Researcher: The target is a PBS lyase from Chloroflexota, possibly just one domain of it, and the binder is a nanobody.

Target sequence: MNTPIISQINKITDCTHDLPYSDIPSLIKQMSDTDGFMRMQAREALCCIGTPAIPELIKILSNANPQLRWEVIRVLECIQDPAAIPILVEQLKDDHAGVRWAASNALIGLQRAALPVILNALVSDFDSIGLRQSAHHILHVLKDDGKLRHAEVKVYEALQGVEPTAAVPWAAEKALESLRRNKR

Starting nanobody: QVQLQESGGGLVQAGGSLTLSCAVSGLTFSRRVMGWFRQAPGKEREFVAAITWRDGSTYYTDSVKGRFTISRDNAKNTVFLQMNSLKPEDTAVYYCAAKLSPGSSYIRDPDEWLYWGQGTQVTVSS

Folding the sequences together gives this model.
Amino acid sequence: MNTPIISQINKITDCTHDLPYSDIPSLIKQMSDTDGFMRMQAREALCCIGTPAIPELIKILSNANPQLRWEVIRVLECIQDPAAIPILVEQLKDDHAGVRWAASNALIGLQRAALPVILNALVSDFDSIGLRQSAHHILHVLKDDGKLRHAEVKVYEALQGVEPTAAVPWAAEKALESLRRNKR
Amino acid sequence: QVQLQESGGGLVQAGGSLTLSCAVSGLTFSRRVMGWFRQAPGKEREFVAAITWRDGSTYYTDSVKGRFTISRDNAKNTVFLQMNSLKPEDTAVYYCAAKLSPGSSYIRDPDEWLYWGQGTQVTVSS
Repeated sequence: MNTPIISQINKITDCTHDLPYSDIPSLIKQMSDTDGFMRMQAREALCCIGTPAIPELIKILSNANPQLRWEVIRVLECIQDPAAIPILVEQLKDDHAGVRWAASNALIGLQRAALPVILNALVSDFDSIGLRQSAHHILHVLKDDGKLRHAEVKVYEALQGVEPTAAVPWAAEKALESLRRNKR
Repeated sequence: QVQLQESGGGLVQAGGSLTLSCAVSGLTFSRRVMGWFRQAPGKEREFVAAITWRDGSTYYTDSVKGRFTISRDNAKNTVFLQMNSLKPEDTAVYYCAAKLSPGSSYIRDPDEWLYWGQGTQVTVSS
């Protein structure tokens, strides 16, 4: 039985009353506070707001410093909405290791839903060292959790191989073909 | 108002057992990663155990693996820490904590937990 819309609204608003509610831009500004506790409160509030916060979070990533990019990605990880997958995969190419790590964790939390976008990125941006390293980590965790199919394991193996710039795009294309055939 | 209230602490001989409880009110318990941290005098607050809400996975610091068990009862909004084979080095104030973010990312970092209880003293005598 599907949950009634009123019950879904109650679940969305089932967040602590201790966090100050502000509009989304004010909470994003608070994520730049020098006090880490204030930044964490803002992340919790934005996560509580959920999907409506995602467009504004994406908007600020292009001009944010690495600390704010990290905070934004942590909110996207908490929200766990597949709509964030494309922007999270883009962050796997970030020049700051902390940002790449946070994006990797967020994508791991999205499980198999992230795989088509990751695989497409490995085809198009195969020469990005950051992307390959991050994808390797993500696939390693998913493999250990038993979440990868055979063709995706081949991508993981190619990322470990001798000539990844040649092998990875081909393996990623084969995995994408496999996903299309196994769509249910 | 969010409240996390620990109970079950006390004095126990080495080798003994205690069960800590943490009652949670003011938030939806079933959507929280719950955890236990401890702080010995003069030391930093350290991770002990956590239990996720989504799949119920548990995590432990190495020094307590095999001796401590974390569990949760969503009907009672309560998280538990069963502590067996207690050692003097387990002496600390034990804190219950809650975070919203799902999964195991950053669970060992006290700065990533927003809500904390007042703590309950556990003293293990030799």

What is the site like?

Modeller: It is mostly helical, with a loop at H17 to L19, and mixes charged residues (R43, E44, R74) with nonpolar ones (F37, M40, C47). Numbering is sequential along each chain, with no antibody scheme. All structures and outcomes here are computed, and none is confirmed by experiment.

Researcher: Take the nanobody's E to L at position 112 and L to R at 114, in CDR3. E112 forms salt bridges with target R43 and R74, and L114 rests on target F37, M40 and E44.

Modeller: This mutant is expected to hurt badly, with no reliable pose. Removing a paired charge and putting a charge against nonpolar residues could each be costly.

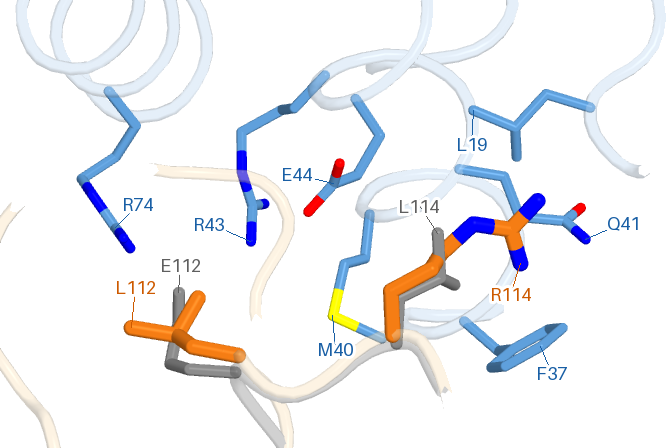
Substitutions at 112 and 114 near target F37, R43 and R74, with old side chains gray, new ones orange and target residues blue. Here and below, any dashes link polar atoms that lie close in one sampled model; a bond that most other predictions lack is treated as absent in the text.

Researcher: What about T to I at 28, P to V at 102 and Y to E at 106? T28 grazes target D14, P102 meets target C78 and Q80, and Y106 lies on target R74 and hydrogen-bonds to target N105.

Modeller: They are expected to hurt severely, leaving the placement uncertain. Glutamate might seem suited to R74, but no single substitution can be judged here.

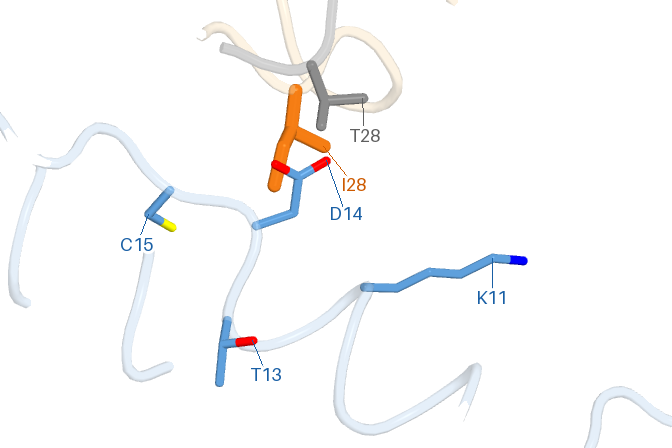
T to I at 28, near target D14.

Researcher: And S to H at 105 with Y to F at 106? The nanobody's S105 hydrogen-bonds to target E77, and Y106 to target N105.

Modeller: The pair is expected to hurt greatly and gives no dependable complex. Both hydrogen-bonding hydroxyls disappear, which may be why.

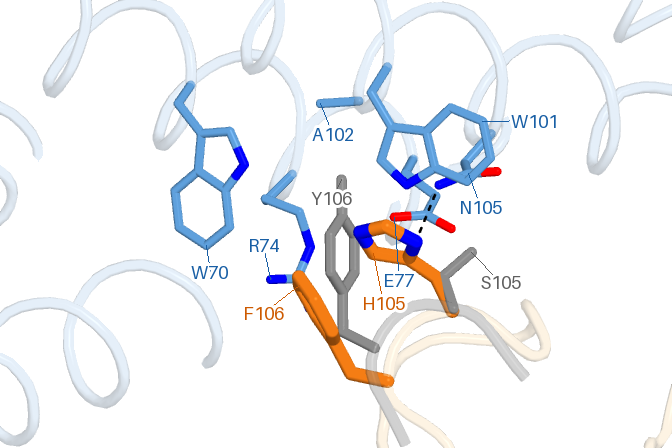
Substitutions at 105 and 106, near target R74, E77 and N105.

Researcher: Consider R to S at 54, Y to V at 106 and W to F at 113. R54, in CDR2, hydrogen-bonds to target Q80, Y106 covers target R74, and W113 brushes target M40.

Modeller: Docking becomes uncertain, and the mutant is expected to hurt a lot. Valine may be too short to cover R74, though its effect is not isolated.

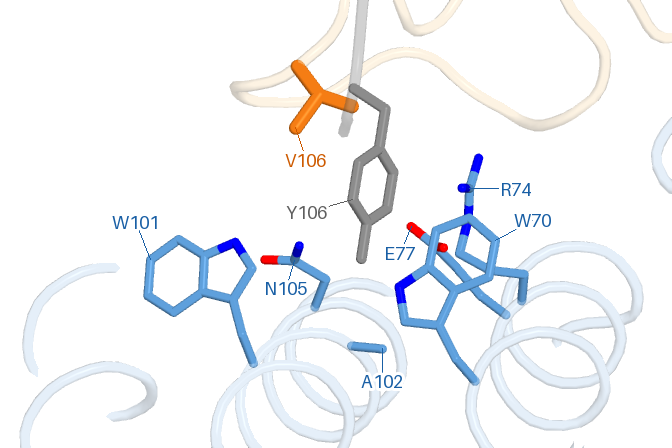
Y to V at 106, near target R74 and N105.

Researcher: How about F to I at 29 with Y to H at 106? F29, in CDR1, has no stable contact, and Y106 touches target R74 and N105.

Modeller: This is expected to help and becomes the working design. Neither new residue holds a contact, but the pose shifts. The nanobody's K99 gains a salt bridge to target E44, S101 a backbone hydrogen bond to it, and L100 packing on target L19, while P102 leaves target Q80. The firmer grip on E44 probably contributes.

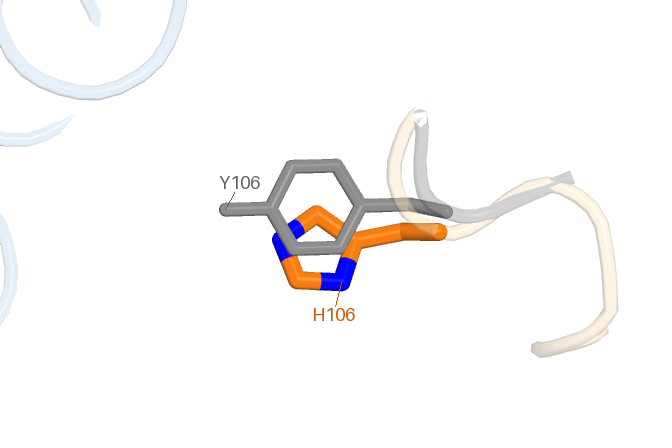
Y to H at 106, with no target residue close enough to draw.

Researcher: From there, take G to S at 26, S to N at 101 and Y to H at 115. G26 skims target D18. S101 hydrogen-bonds to target E44 and meets target C47, while Y115 packs against target F37 and hydrogen-bonds to target Q41.

Modeller: Together they are expected to hurt sharply, and no clear pose emerges. Asparagine may crowd the space beside E44.

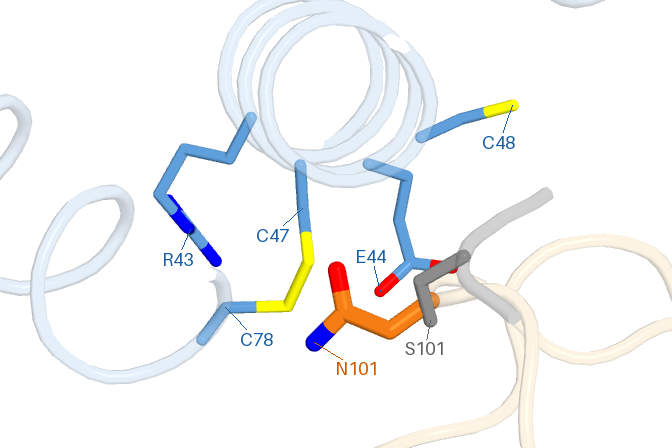
S to N at 101, near target E44 and C47.

Researcher: What of R to S at 54, L to I at 100 and P to S at 102? R54 now lacks lasting contacts. L100 touches target L19 and E44, with a backbone hydrogen bond to E44, and P102 lies on target C47 and C48.

Modeller: These are expected to help, and all three enter the working design. I100 keeps leucine's contacts and adds target C48, while neither serine holds a contact. The nanobody's R32 gains a hydrogen bond to target H17's backbone and W53 meets target D14, though E112 nears the like-charged target E44. Isoleucine's branching may fit better, but the credit is shared.

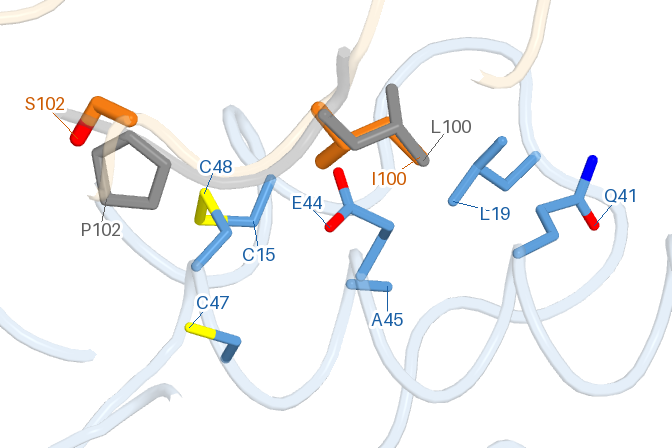
Substitutions at 100 and 102, near target L19, E44 and C48.

Researcher: Now S to P at 101 and L to M at 114? S101 hydrogen-bonds to target E44 through backbone and side chain, and L114 contacts target F37, M40, Q41 and E44.

Modeller: The combination is expected to hurt heavily, without a trustworthy pose. Proline has neither a backbone NH nor a hydroxyl to offer E44, a plausible cause.

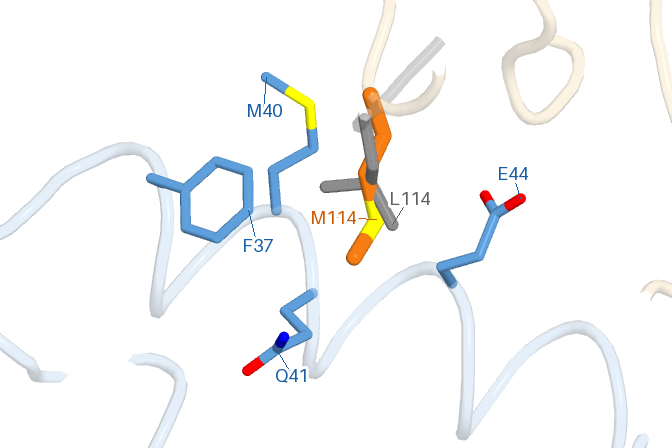
L to M at 114, near target F37, M40, Q41 and E44.

Researcher: And S to N at 101 with Y to F at 115? S101 bonds to target E44 beside C47 and C48, and Y115 touches target F37 and Q41.

Modeller: No convincing complex forms, and they are expected to hurt greatly. Crowding at 101 or losing tyrosine's hydrogen bond to Q41 could be responsible.

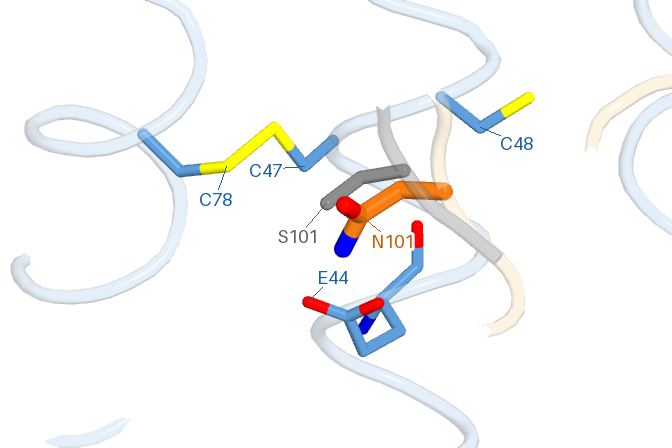
S to N at 101, near target E44, C47 and C48.

Researcher: Take R to P at 31 and S to V at 104. R31 packs on target D14 and H17, with a salt bridge to the first and a hydrogen bond to the second. S104 has no persistent contact.

Modeller: The pair is expected to help, so the working design keeps both. Neither new residue steadily touches the target, and the pose moves. The nanobody's V2 gains packing on target D18, I29 on target D14, and H106 a hydrogen bond to target R74. T28 loses its hydrogen bond to target H17, and R32 its bonds to the target backbone. Proline may reshape CDR1, but the contacts do not clearly explain the gain.

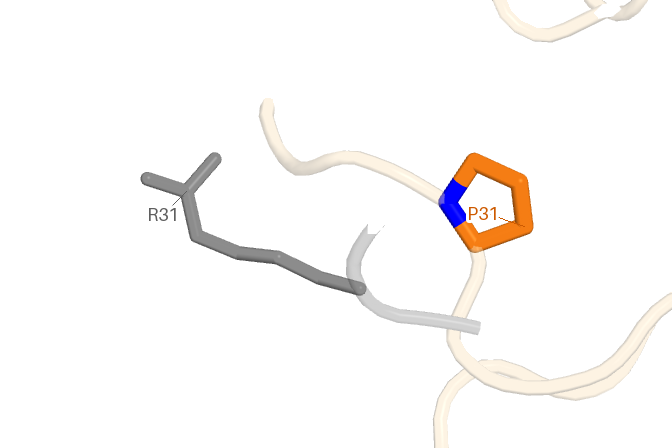
R to P at 31, with no target residue close enough to draw.

Researcher: What about S to V at 105 and Y to Q at 115? S105 now only grazes target E77, and Y115 target D18 and L19.

Modeller: They are expected to hurt badly, leaving the pose unresolved. Such light contacts do not account for it.

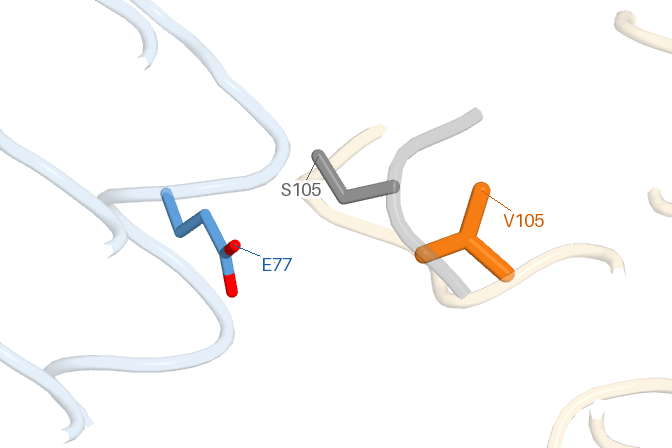
S to V at 105, near target E77.

Researcher: And E to I at 112 with L to I at 114? E112 pairs with target R43 and R74, and L114 lies against target Q41 and E44.

Modeller: This mutant is expected to hurt severely and has no settled placement. Like leucine earlier, isoleucine cannot balance the two arginines, although 114 changes both times.

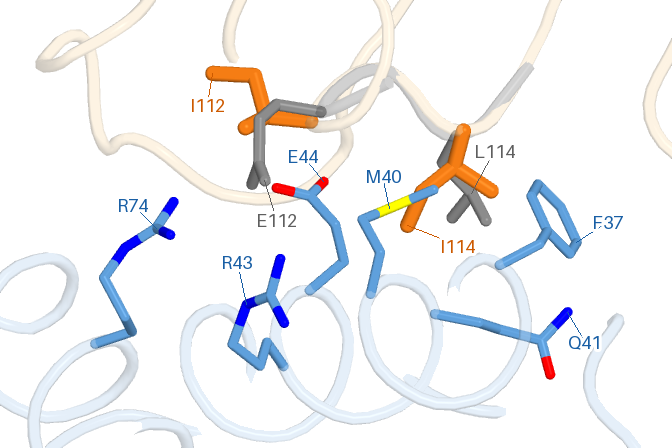
Substitutions at 112 and 114, near target Q41, R43, E44 and R74.

Researcher: Consider I to V at 100 and H to D at 106. I100 packs against target E44 and C48. H106 lies on target R74 and hydrogen-bonds to it and to target E77.

Modeller: The pose turns unreliable, and they are expected to hurt a great deal. Valine may underfill the space, and aspartate could repel E77.

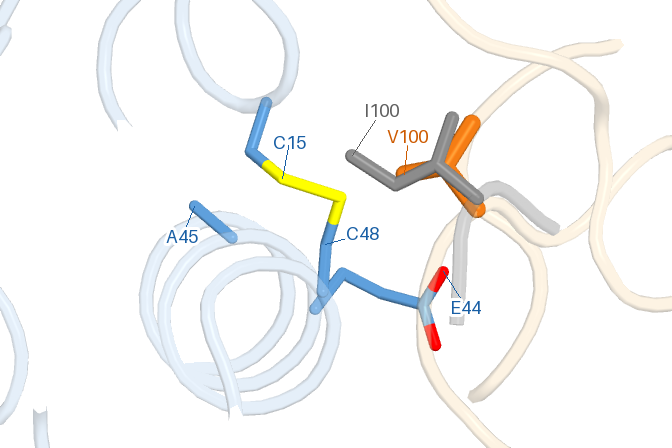
I to V at 100, near target E44 and C48.

Researcher: How about I to M at 29, I back to L at 100 and L to N at 114? I29 touches target D14, I100 target E44 and C48, and L114 target Q41 and E44.

Modeller: These are expected to hurt markedly, with no credible pose. Earlier working designs tolerate L100, so lost nonpolar packing at 114 is perhaps the likelier cause.

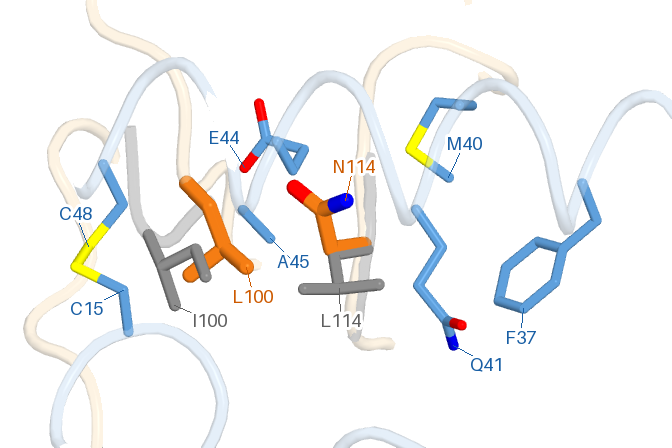
Substitutions at 100 and 114, near target Q41, E44 and C48.

Researcher: And W to F at 113 with Y to F at 115? W113 skims target F37 and M40, and Y115 target D18 and L19.

Modeller: Though conservative, they are expected to hurt greatly, and the docking is doubtful. The contacts offer little explanation, but these residues may support CDR3's shape.

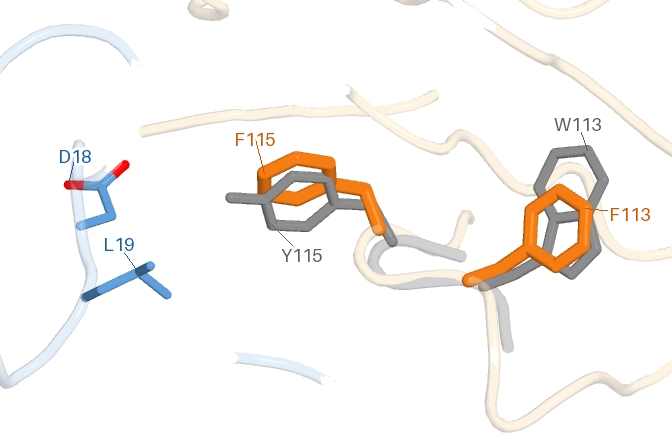
Substitutions at 113 and 115, near target D18 and L19.

Researcher: Take I to S at 100 and I to L at 107. I100 sits on target E44 and C48, and I107 has no regular contact.

Modeller: This is expected to hurt heavily and yields no firm pose. Serine probably gives up too much packing.

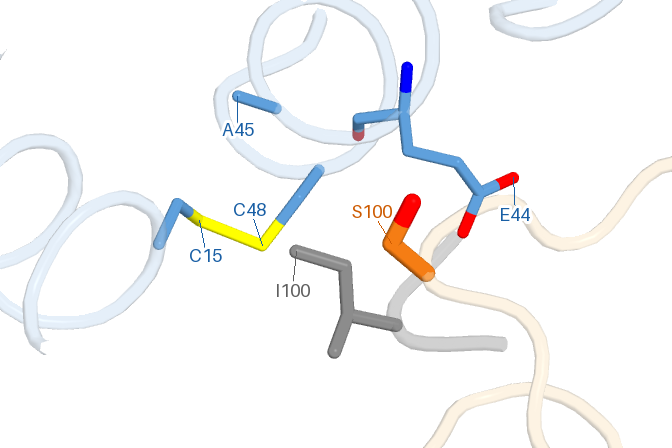
I to S at 100, near target E44 and C48.

Researcher: What of I to T at 100, against the same residues, with S to L at 105, which brushes target E77?

Modeller: Placement is again uncertain, and the mutant is expected to hurt badly. Threonine keeps the branching but is smaller and more polar, which may weaken packing.

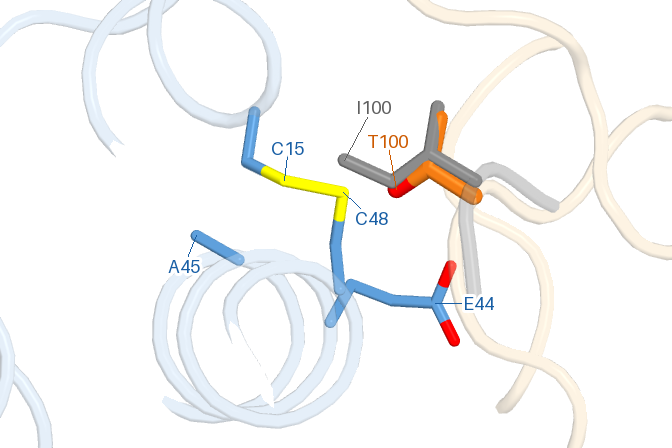
I to T at 100, near target E44 and C48.

Researcher: And S to N at 101 with L to Y at 114? S101 hydrogen-bonds to target E44 and touches target C47, while L114 meets target Q41 and E44.

Modeller: They are expected to hurt severely, with no dependable pose. Both are larger and may crowd E44.

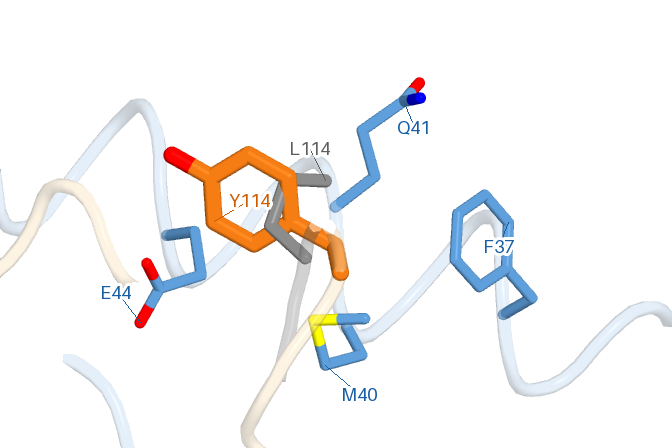
L to Y at 114, near target F37, Q41 and E44.

Researcher: Which design comes out best overall?

Modeller: The working design with I29, P31, S54, I100, S102, V104 and H106. It is predicted to be far better than the start, with a confidently modelled interface.

Its sequence: QVQLQESGGGLVQAGGSLTLSCAVSGLTISPRVMGWFRQAPGKEREFVAAITWSDGSTYYTDSVKGRFTISRDNAKNTVFLQMNSLKPEDTAVYYCAAKISSGVSHIRDPDEWLYWGQGTQVTVSS

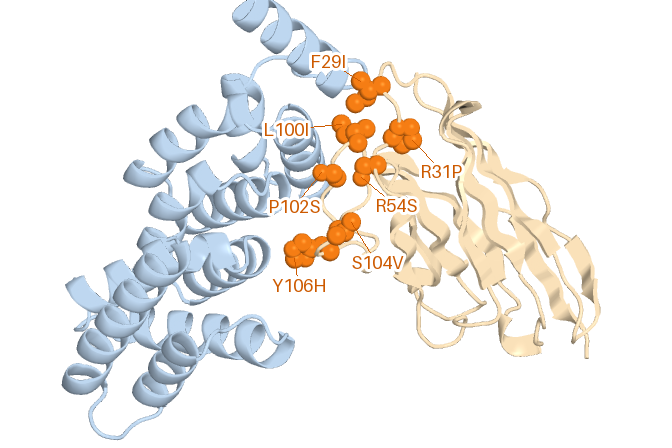
The whole complex, with target pale blue, nanobody pale orange and side chains that differ from the start as orange spheres.

Researcher: What does this target want from a binder?

Modeller: The predictions favor a CDR3 built around target E44: a positive charge at 99, a sizeable aliphatic residue at 100 reaching target C48, a small hydrogen-bond donor at 101 and leucine at 114. They also favor an acid at 112 for target R43 and R74, and histidine at 106 bridging target R74 and E77. At the edge, the nanobody's V2, T28 and I29 meet target D18, H17 and D14.

They disfavor shrinking 100, putting asparagine or proline at 101, placing an acid at 106, removing the charge at 112, and replacing L114, W113 or Y115. Every mutant combines substitutions, so each of these preferences is an inference.